Our target is bacterial ribosome-binding factor A, a protein that helps the small ribosomal subunit mature. The site spans a helical stretch rich in arginine, the neighbouring strands and a loop.

The target sequence: MKGRGDRPTRVGERIREEVSLILQNRVKDPGLGGVTVTDVTMTVDLKIARVHYSVLGGDEERIAARDALGRSRGYIRRELGRVLQMRYSPDVTFHYDTAFERGARIDRLLREATEGPPREE

We start from this 71-residue minibinder: PPPDEGLEFESDEDAATYYLSRMIDLLDAAIAKGISEEKYQLLMAIQDEVIQNPEGAREKFRLFRAIVNAQ

Here is the predicted structure of the unmutated complex.
């Protein structure tokens, strides 16, 4: 776990913490209630923060979170810039975590093996 | 800076960063207007493609924009 001192990694970890707090404390949209930030990766030039998230619940909650994050992106970016006090505020993009979606798919498959397949609704 | 044709970038990575920022703004607007899951997934795939393959970011952005504007 040592060697995580490079700047993109440190900035990404800081952004992960700050976006999580902004979502919890500053944005009150019900569609965001089940959203968890799982990782933040920065482009090499530090101009874009890719915020990976998971959503508790099914497809309805996922779509609601997607839309709520999109509508709140500008606000979140501005609050992030205020908190970080960097020379520039990176753009923020929100991505349903592909690695987490892979893990969530596995979890769903395990749930199905013990409870049966969920109905689509 | 010029919208697309006259821009020159020092590297493909710089071009990709610029066009990704433009894609982010367009996607926000499309979400606000109501976007189908199918169109959303296609737009996200293009965005990921630009991140993974910075070459041709301008052409990929033009495709992205055309999809946003399509019915």
């Amino acid at each position: 776990m040592k060697g995580r001192g490079d700047r993109p990694t440190r900035v990404g970890e800081r952004i992960r913490e700050e976006v999580s707090l902004i979502l919890q404390n500053r944005v009150k949209d019900p569609g965001l209630g089940g959203v968890t930030v799982t990782d933040v990766t920065m482009t090499v030039d530090l101009k874009i923060a890719r915020v990976h998230y998971s959503v508790l619940g099914g497809d309805e909650e996922r779509i609601a979170a997607r839309d709520a994050l999109g509508r709140s992106r500008g606000y979140i970016r501005r609050e992030l810039g205020r908190v970080l006090q960097m020379r520039y505020s990176p753009d923020v993009t929100f991505h349903y975590d592909t690695a987490f979606e892979r893990g969530a798919r596995i979890d769903r498959l395990l749930r199905e093996a013990t409870e049966g397949p969920p109905r689509e609704e | 800076p010029p919208p697309d044709e006259g821009l020159e970038f020092e590297s493909d990575e710089d071009a990709a960063t610029y066009y990704l920022s433009r894609m982010i703004d367009l996607l926000d607007a499309a979400i606000a207007k109501g976007i189908s899951e199918e169109k959303y997934q296609l737009l996200m795939a293009i965005q990921d493609e630009v991140i993974q393959n910075p070459e041709g970011a301008r052409e990929k952005f033009r495709l992205f924009r055309a999809i946003v504007n399509a019915q």

All the structures and outcomes that follow are predictions from a model, and none has been checked by experiment.

The binder meets the site with two helices. On the first, Leu20 and Ile24 supply nonpolar contact, while Asp25 and Asp28 pair with the target's Arg73. The second reaches the target's Arg66, Arg50 and His95. Each mutant is made from the best design so far, which we call the template, and is judged against it.

We begin with Glu13Arg, which is predicted to diminish binding. The glutamate, on the first helix, has no stable partner on the target, yet with arginine the binder can no longer be placed reliably. Added positive charge may be unwelcome at so basic a site, though no specific contact shows this. The starting design remains the template.

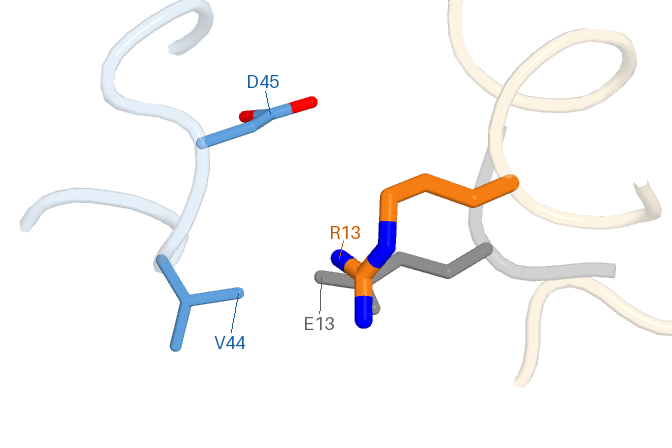
Glu13Arg near target Val44 and Asp45, with the old side chain in gray, the new one in orange and target residues in blue. Throughout, dashed lines are the polar contacts of just the one model drawn; the discussion ignores those that don't recur across predictions.

On the second helix, Glu37Gln is disfavored by the calculation. The glutamate forms a salt bridge with target Arg66, whereas the mutant's position on the target is uncertain. Glutamine has nearly the same shape but no charge, which suggests that the charge is what matters here.

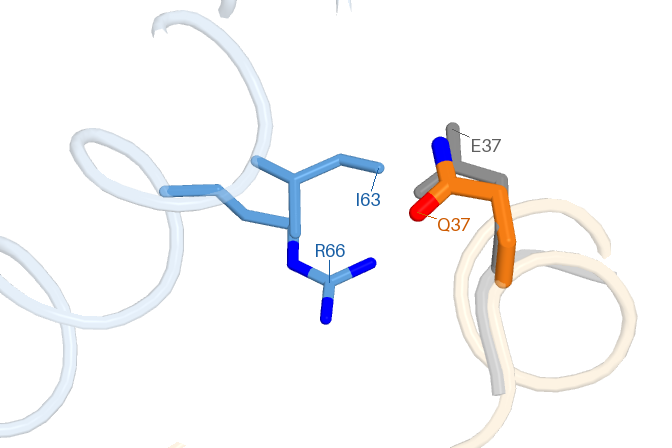
Glu37Gln, overlaid on the template's pose, with target Ile63 and Arg66.

Further along that helix, Asp48Lys is predicted to diminish binding. The aspartate pairs with target Arg50, and with lysine no dependable arrangement emerges. We have probably traded an attraction for a repulsion, and the edit is dropped.

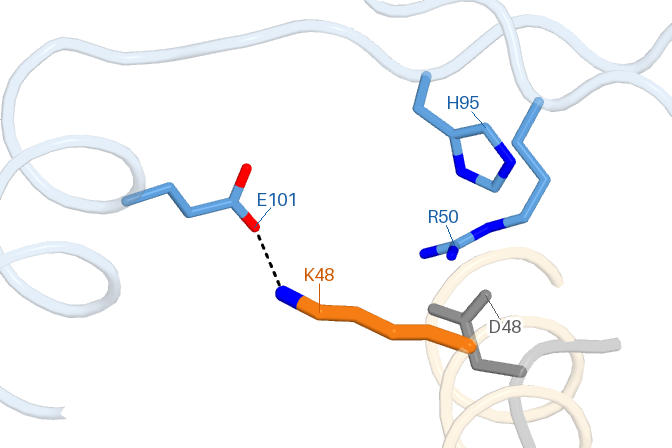
Asp48Lys with target Arg50, His95 and Glu101.

One turn on, Gln52Asp is predicted to boost binding. The glutamine makes no lasting contact, but the aspartate forms a salt bridge with target Arg50. Giving an idle position a charge complementary to its neighbour is the likely source of the gain. This mutant becomes the template.

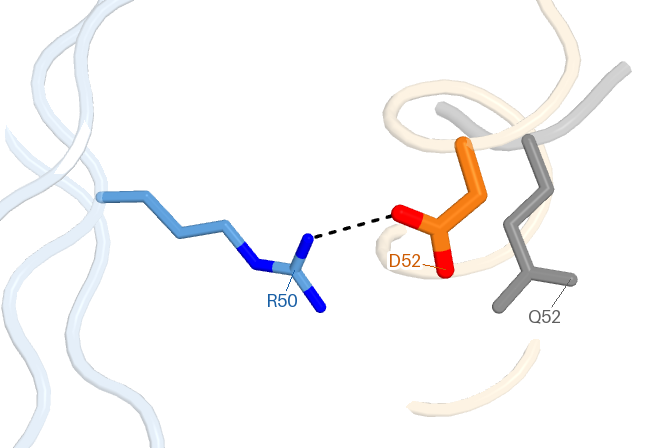
Gln52Asp beside target Arg50.

Next is Leu42Ala, and the calculation favors it. Neither the leucine nor the smaller alanine steadily touches the target from this spot on the second helix, so the contacts do not explain the result. We carry Ala42 forward along with Asp52.

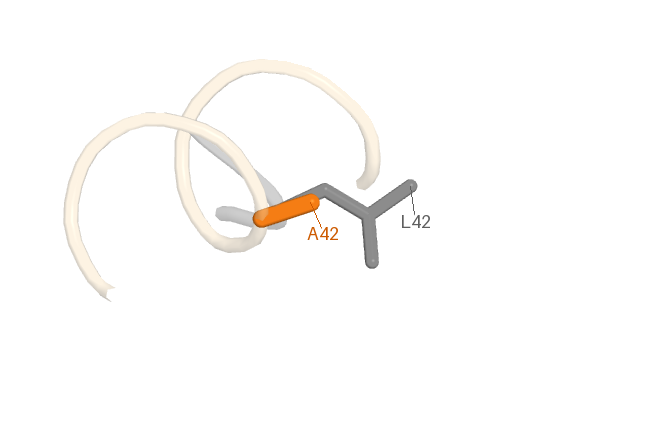
Leu42Ala, with no target residue near enough to be drawn.

Glu37Arg is strongly disfavored. The acid that pairs with target Arg66 becomes an arginine itself, and the model finds no convincing way to seat the binder. Reversing the charge appears more costly than neutralizing it, as we would expect if the two arginines repel.

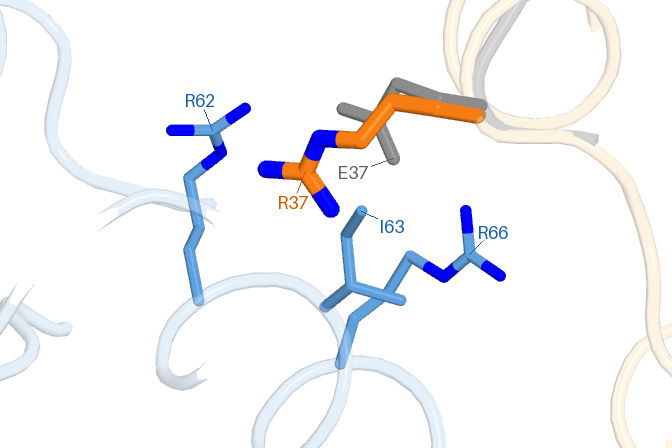
Glu37Arg, superimposed on the template's pose, with target Arg62, Ile63 and Arg66.

The double mutant Tyr40Leu/Asp52Ile is predicted to diminish binding greatly. In the template, Tyr40 lies against target Arg66 and Asp52 bridges to target Arg50; the mutant has no trustworthy placement. Leucine lacks the flat ring that suits an arginine, and isoleucine cannot form a salt bridge. Either loss could matter, and we cannot divide the blame. Tyr40 and Asp52 stay.

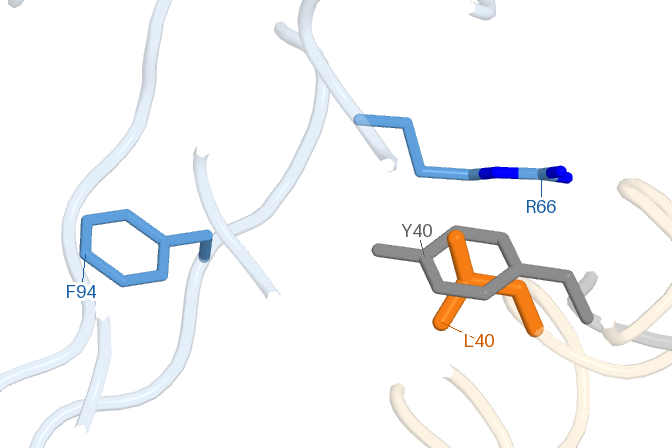
The Tyr40Leu edit with target Arg66 and Phe94.

Another pair, Glu13Gln/Asp48Glu, is favored by the calculation. Gln13 rests against target Val44, where the glutamate had no steady contact. Asp48, in this template, has a salt bridge to target Arg50 and a hydrogen bond to target His95. The longer Glu48 gives up the bridge, keeps the hydrogen bond and also leans on the histidine. The benefit could come from either edit or both, and both enter the template.

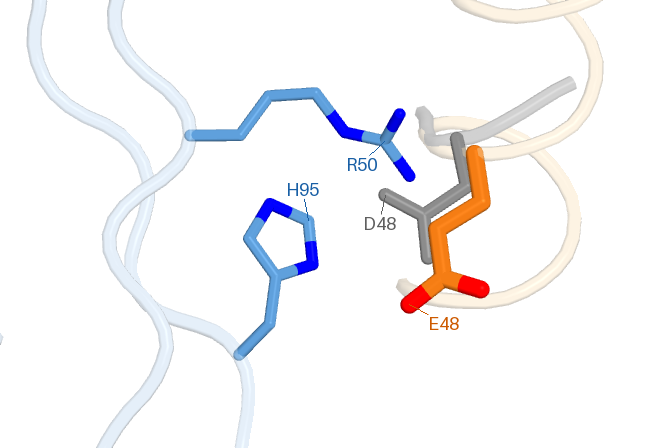
The Asp48Glu edit with target Arg50 and His95.

With Glu48Ile, predicted binding is essentially unchanged. Isoleucine cannot hydrogen-bond to target His95, but it still sits against it. So with Asp52 attending to the target's Arg50, position 48 does not seem to need a charge, and contact with the histidine may suffice. The template keeps Glu48.

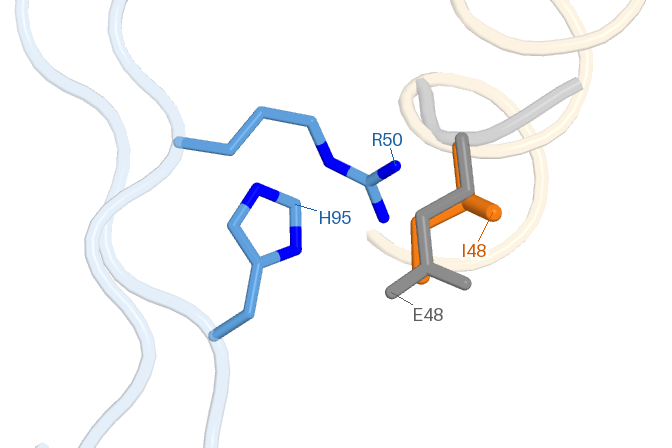
Glu48Ile beside target Arg50 and His95.

Ile51Glu comes out about level with the template. The isoleucine, on the second helix, lies against target Arg50. Glutamate keeps that contact, adds a salt bridge to it, and hydrogen-bonds to target Thr93 and His95. Why is there no gain? Plausibly, the new bonds only repay the cost of stripping water from a carboxylate. The edit is not kept.

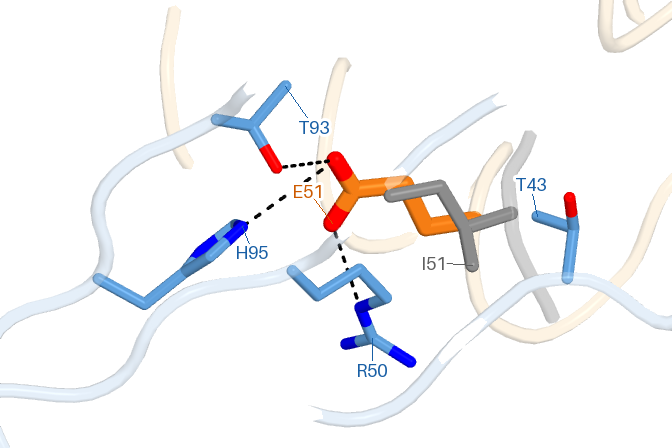
Ile51Glu among target Thr43, Arg50, Thr93 and His95.

Back on the first helix, Asp28Thr is neither favored nor disfavored. The aspartate's packing and salt bridge with target Arg73 give way to a hydrogen bond. Elsewhere, binder Gln47 gains a hydrogen bond to target Thr93, while binder Asp25 comes near the like-charged target Asp91. These shifts may roughly cancel, and Asp28 stays.

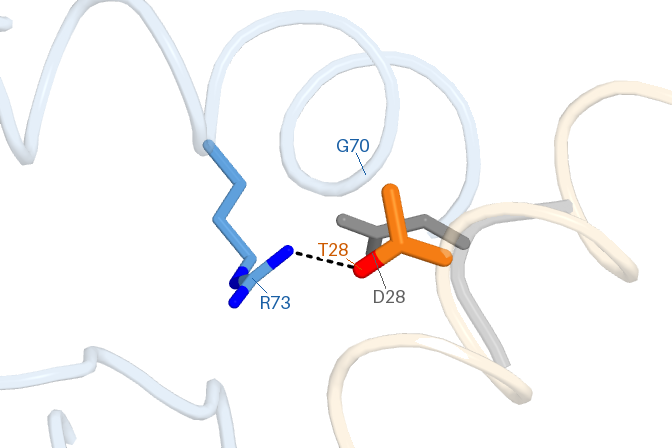
Asp28Thr with target Gly70 and Arg73.

Ile24Met makes little difference to predicted binding. Isoleucine nestles against target Arg73, Asp91 and Thr93, and the longer methionine reaches target Ile48 as well. However, binder Gln13 loses touch with target Val44, and binder Ser21 loses its hydrogen bond to target Asp91. The extra reach seems to be paid for along the helix, and we retain Ile24.

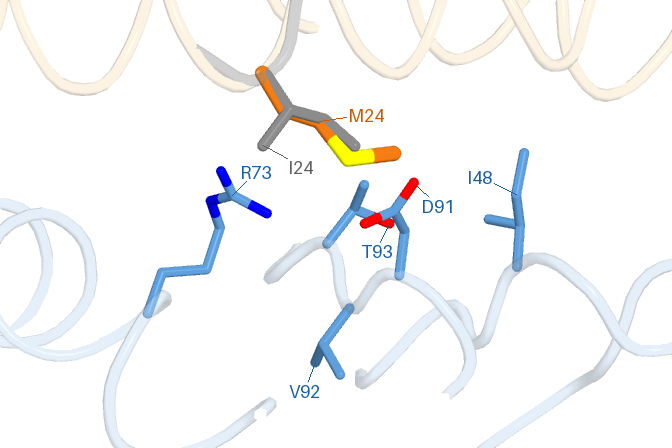
Ile24Met, with the old binder overlaid on the new pose, among target Ile48, Arg73, Asp91 and Thr93.

Now take Ile51Leu, which is predicted to boost binding greatly. Both side chains lie against target Arg50, so the contacts alone do not account for a change this large. Leucine branches one carbon further from the backbone and generally suits a helix better, so a closer fit or a steadier helix might be responsible. Leu51 joins the template.

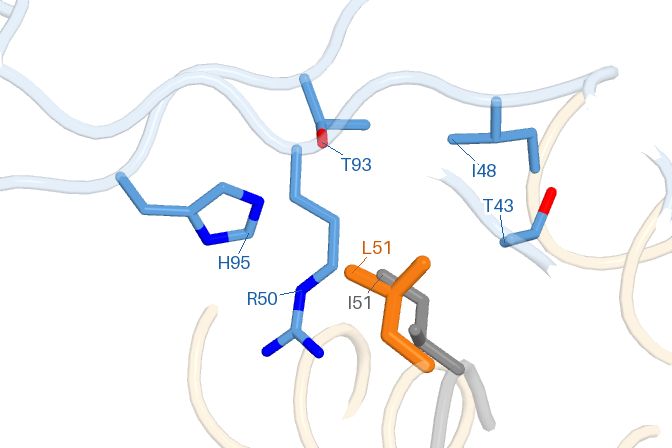
Ile51Leu among target Thr43, Ile48, Arg50, Thr93 and His95.

Glu37Lys is heavily disfavored by the calculation. In the current template the glutamate bridges to both Arg62 and Arg66 of the target, and with lysine the binder has no well-defined seat. As with arginine at this position, repulsion between positive charges is the natural reading.

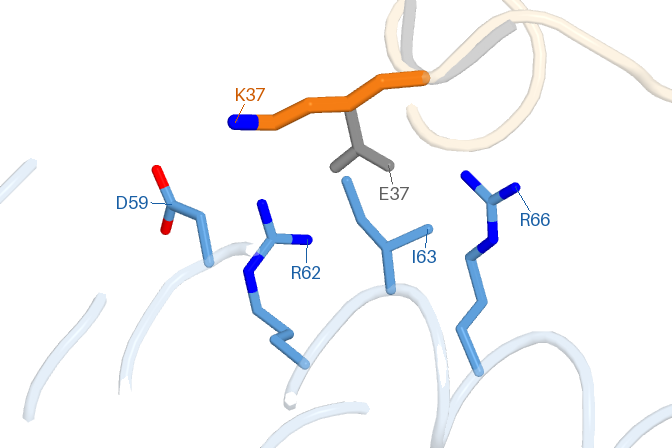
Glu37Lys, placed on the template's pose, with target Asp59, Arg62, Ile63 and Arg66.

For Ile31Val/Ile35Leu, the prediction is diminished binding. On the first helix, valine touches target Asp67, as isoleucine does. In the loop between the helices, Ile35 has a backbone hydrogen bond to target Arg66, whereas Leu35 only grazes that residue. The edits may shift the loop, though this pair cannot tell us which is responsible. Neither is kept.

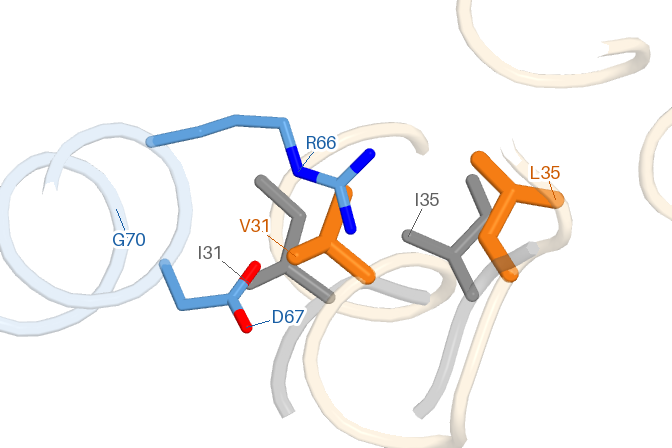
Ile31Val/Ile35Leu with target Arg66, Asp67 and Gly70.

Glu37Asp leaves predicted binding about where it was. The shorter acid preserves the salt bridges to target Arg62 and Arg66 and also contacts target Ile63. Set beside glutamine, arginine and lysine, it suggests that negative charge matters more here than length. The template continues with Glu37.

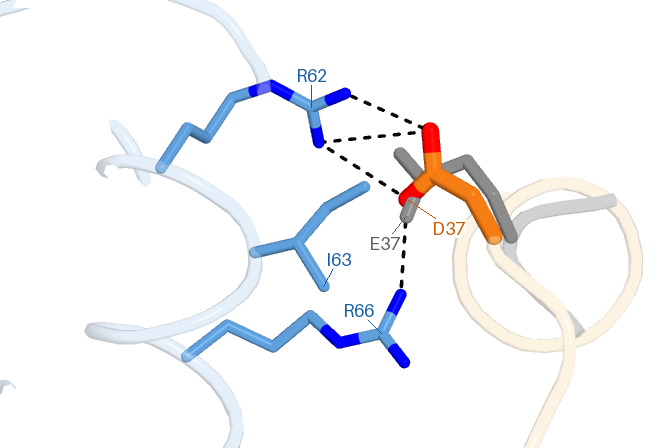
Glu37Asp beside target Arg62, Ile63 and Arg66.

Ile31Lys is disfavored. The isoleucine rests on target Asp67, so you might expect lysine to form a salt bridge there, but it merely brushes target Arg66 and Gly70. Binder Ile35 also loses its backbone hydrogen bond to that arginine. A new hydrogen bond from binder Gln47 to target Thr93 apparently does not compensate.

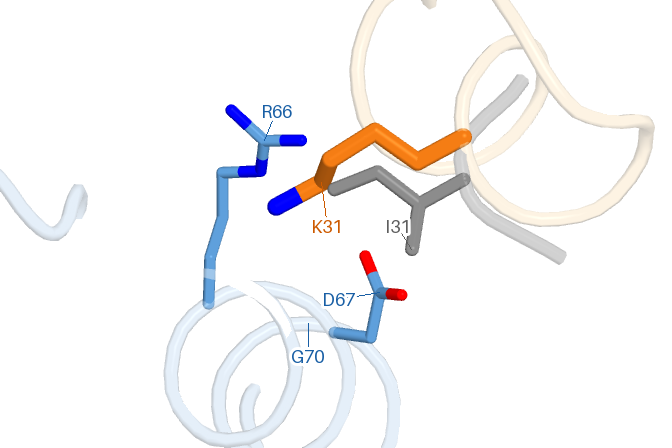
Ile31Lys with target Arg66, Asp67 and Gly70.

Together, Glu48Gln/Leu51Glu are predicted to diminish binding sharply. Gln48 loses the glutamate's hold on target His95 and only skims it and target Arg50. Glu51 lies against that arginine as leucine does, adding a salt bridge to it and a hydrogen bond to the histidine. Binder Gln47 gains a hydrogen bond to target Thr93, but binder Gln13 and Ile24 lose contact with target Asp45 and Asp91, respectively. Since glutamate earlier only matched isoleucine at 51, losing leucine may explain much of the drop, although the edits are not separated here. The template stands.

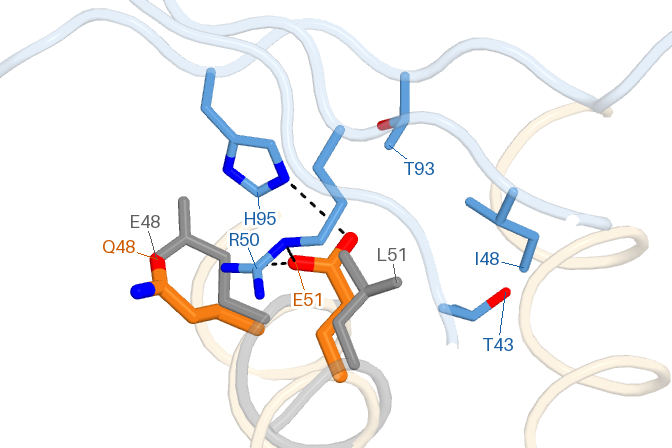
Glu48Gln/Leu51Glu among target Thr43, Ile48, Arg50, Thr93 and His95.

On its own, Ile31Val is disfavored by the calculation. Valine still touches target Asp67, but binder Ile35 loses its backbone hydrogen bond to target Arg66, and binder Glu48 no longer leans on target His95. That backbone bond disappears in every mutant at position 31, which suggests that isoleucine helps hold the loop in place. We keep Ile31.

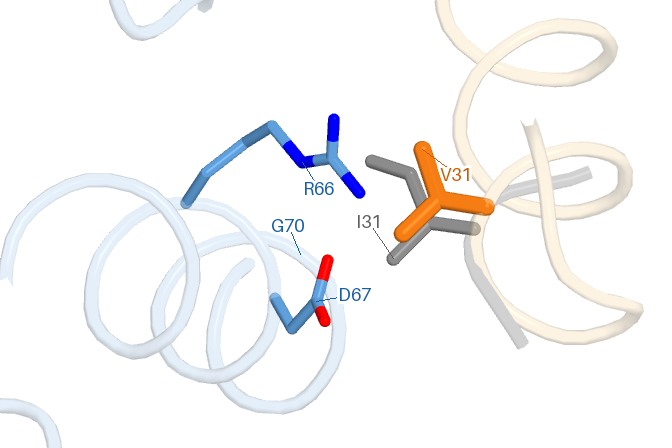
Ile31Val with target Arg66, Asp67 and Gly70.

The best design of the series is therefore Glu13Gln/Leu42Ala/Asp48Glu/Ile51Leu/Gln52Asp. It is strongly favored over the start, and its interface is modelled with confidence.

Its sequence: PPPDEGLEFESDQDAATYYLSRMIDLLDAAIAKGISEEKYQALMAIQEEVLDNPEGAREKFRLFRAIVNAQ

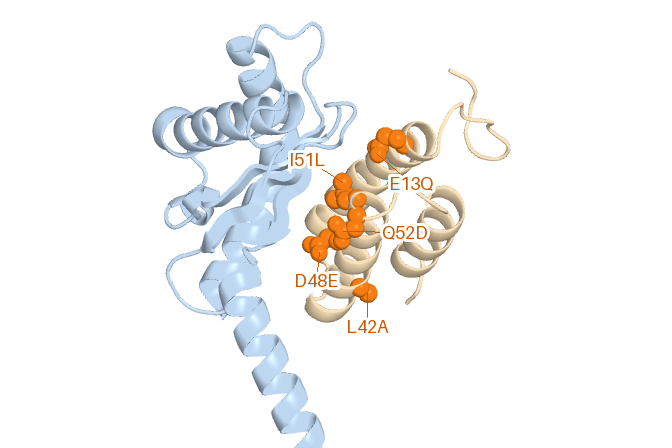
The whole final complex, with the target in pale blue, the binder in pale orange and the side chains that differ from the start as orange spheres.

So what does this target want from a binder? The predictions favor acids facing its arginines: glutamate or aspartate at binder position 37 for Arg62 and Arg66, and aspartate at 52 for Arg50. Binder Asp25 and Asp28 serve target Arg73, although threonine does about as well at 28.

Among those charges, the predictions favor well-fitted nonpolar side chains: leucine at 51 above all, isoleucine at 31, and isoleucine or methionine at 24. Position 48 can be glutamate or isoleucine, either of which rests against target His95. The best design also keeps Ile35 and Tyr40 against target Arg66 and has Gln13 at the target's loop, though none of these choices is assessed alone. Alanine is preferred to leucine at 42 for reasons the contacts do not reveal.

The predictions argue against positive charge at binder positions 13, 31, 48 and especially 37, against neutralizing 37, and against shortening 31. They also caution against trading leucine at 51 for extra polar bonds, because there the fit of the side chain appears to count for more than a matching charge.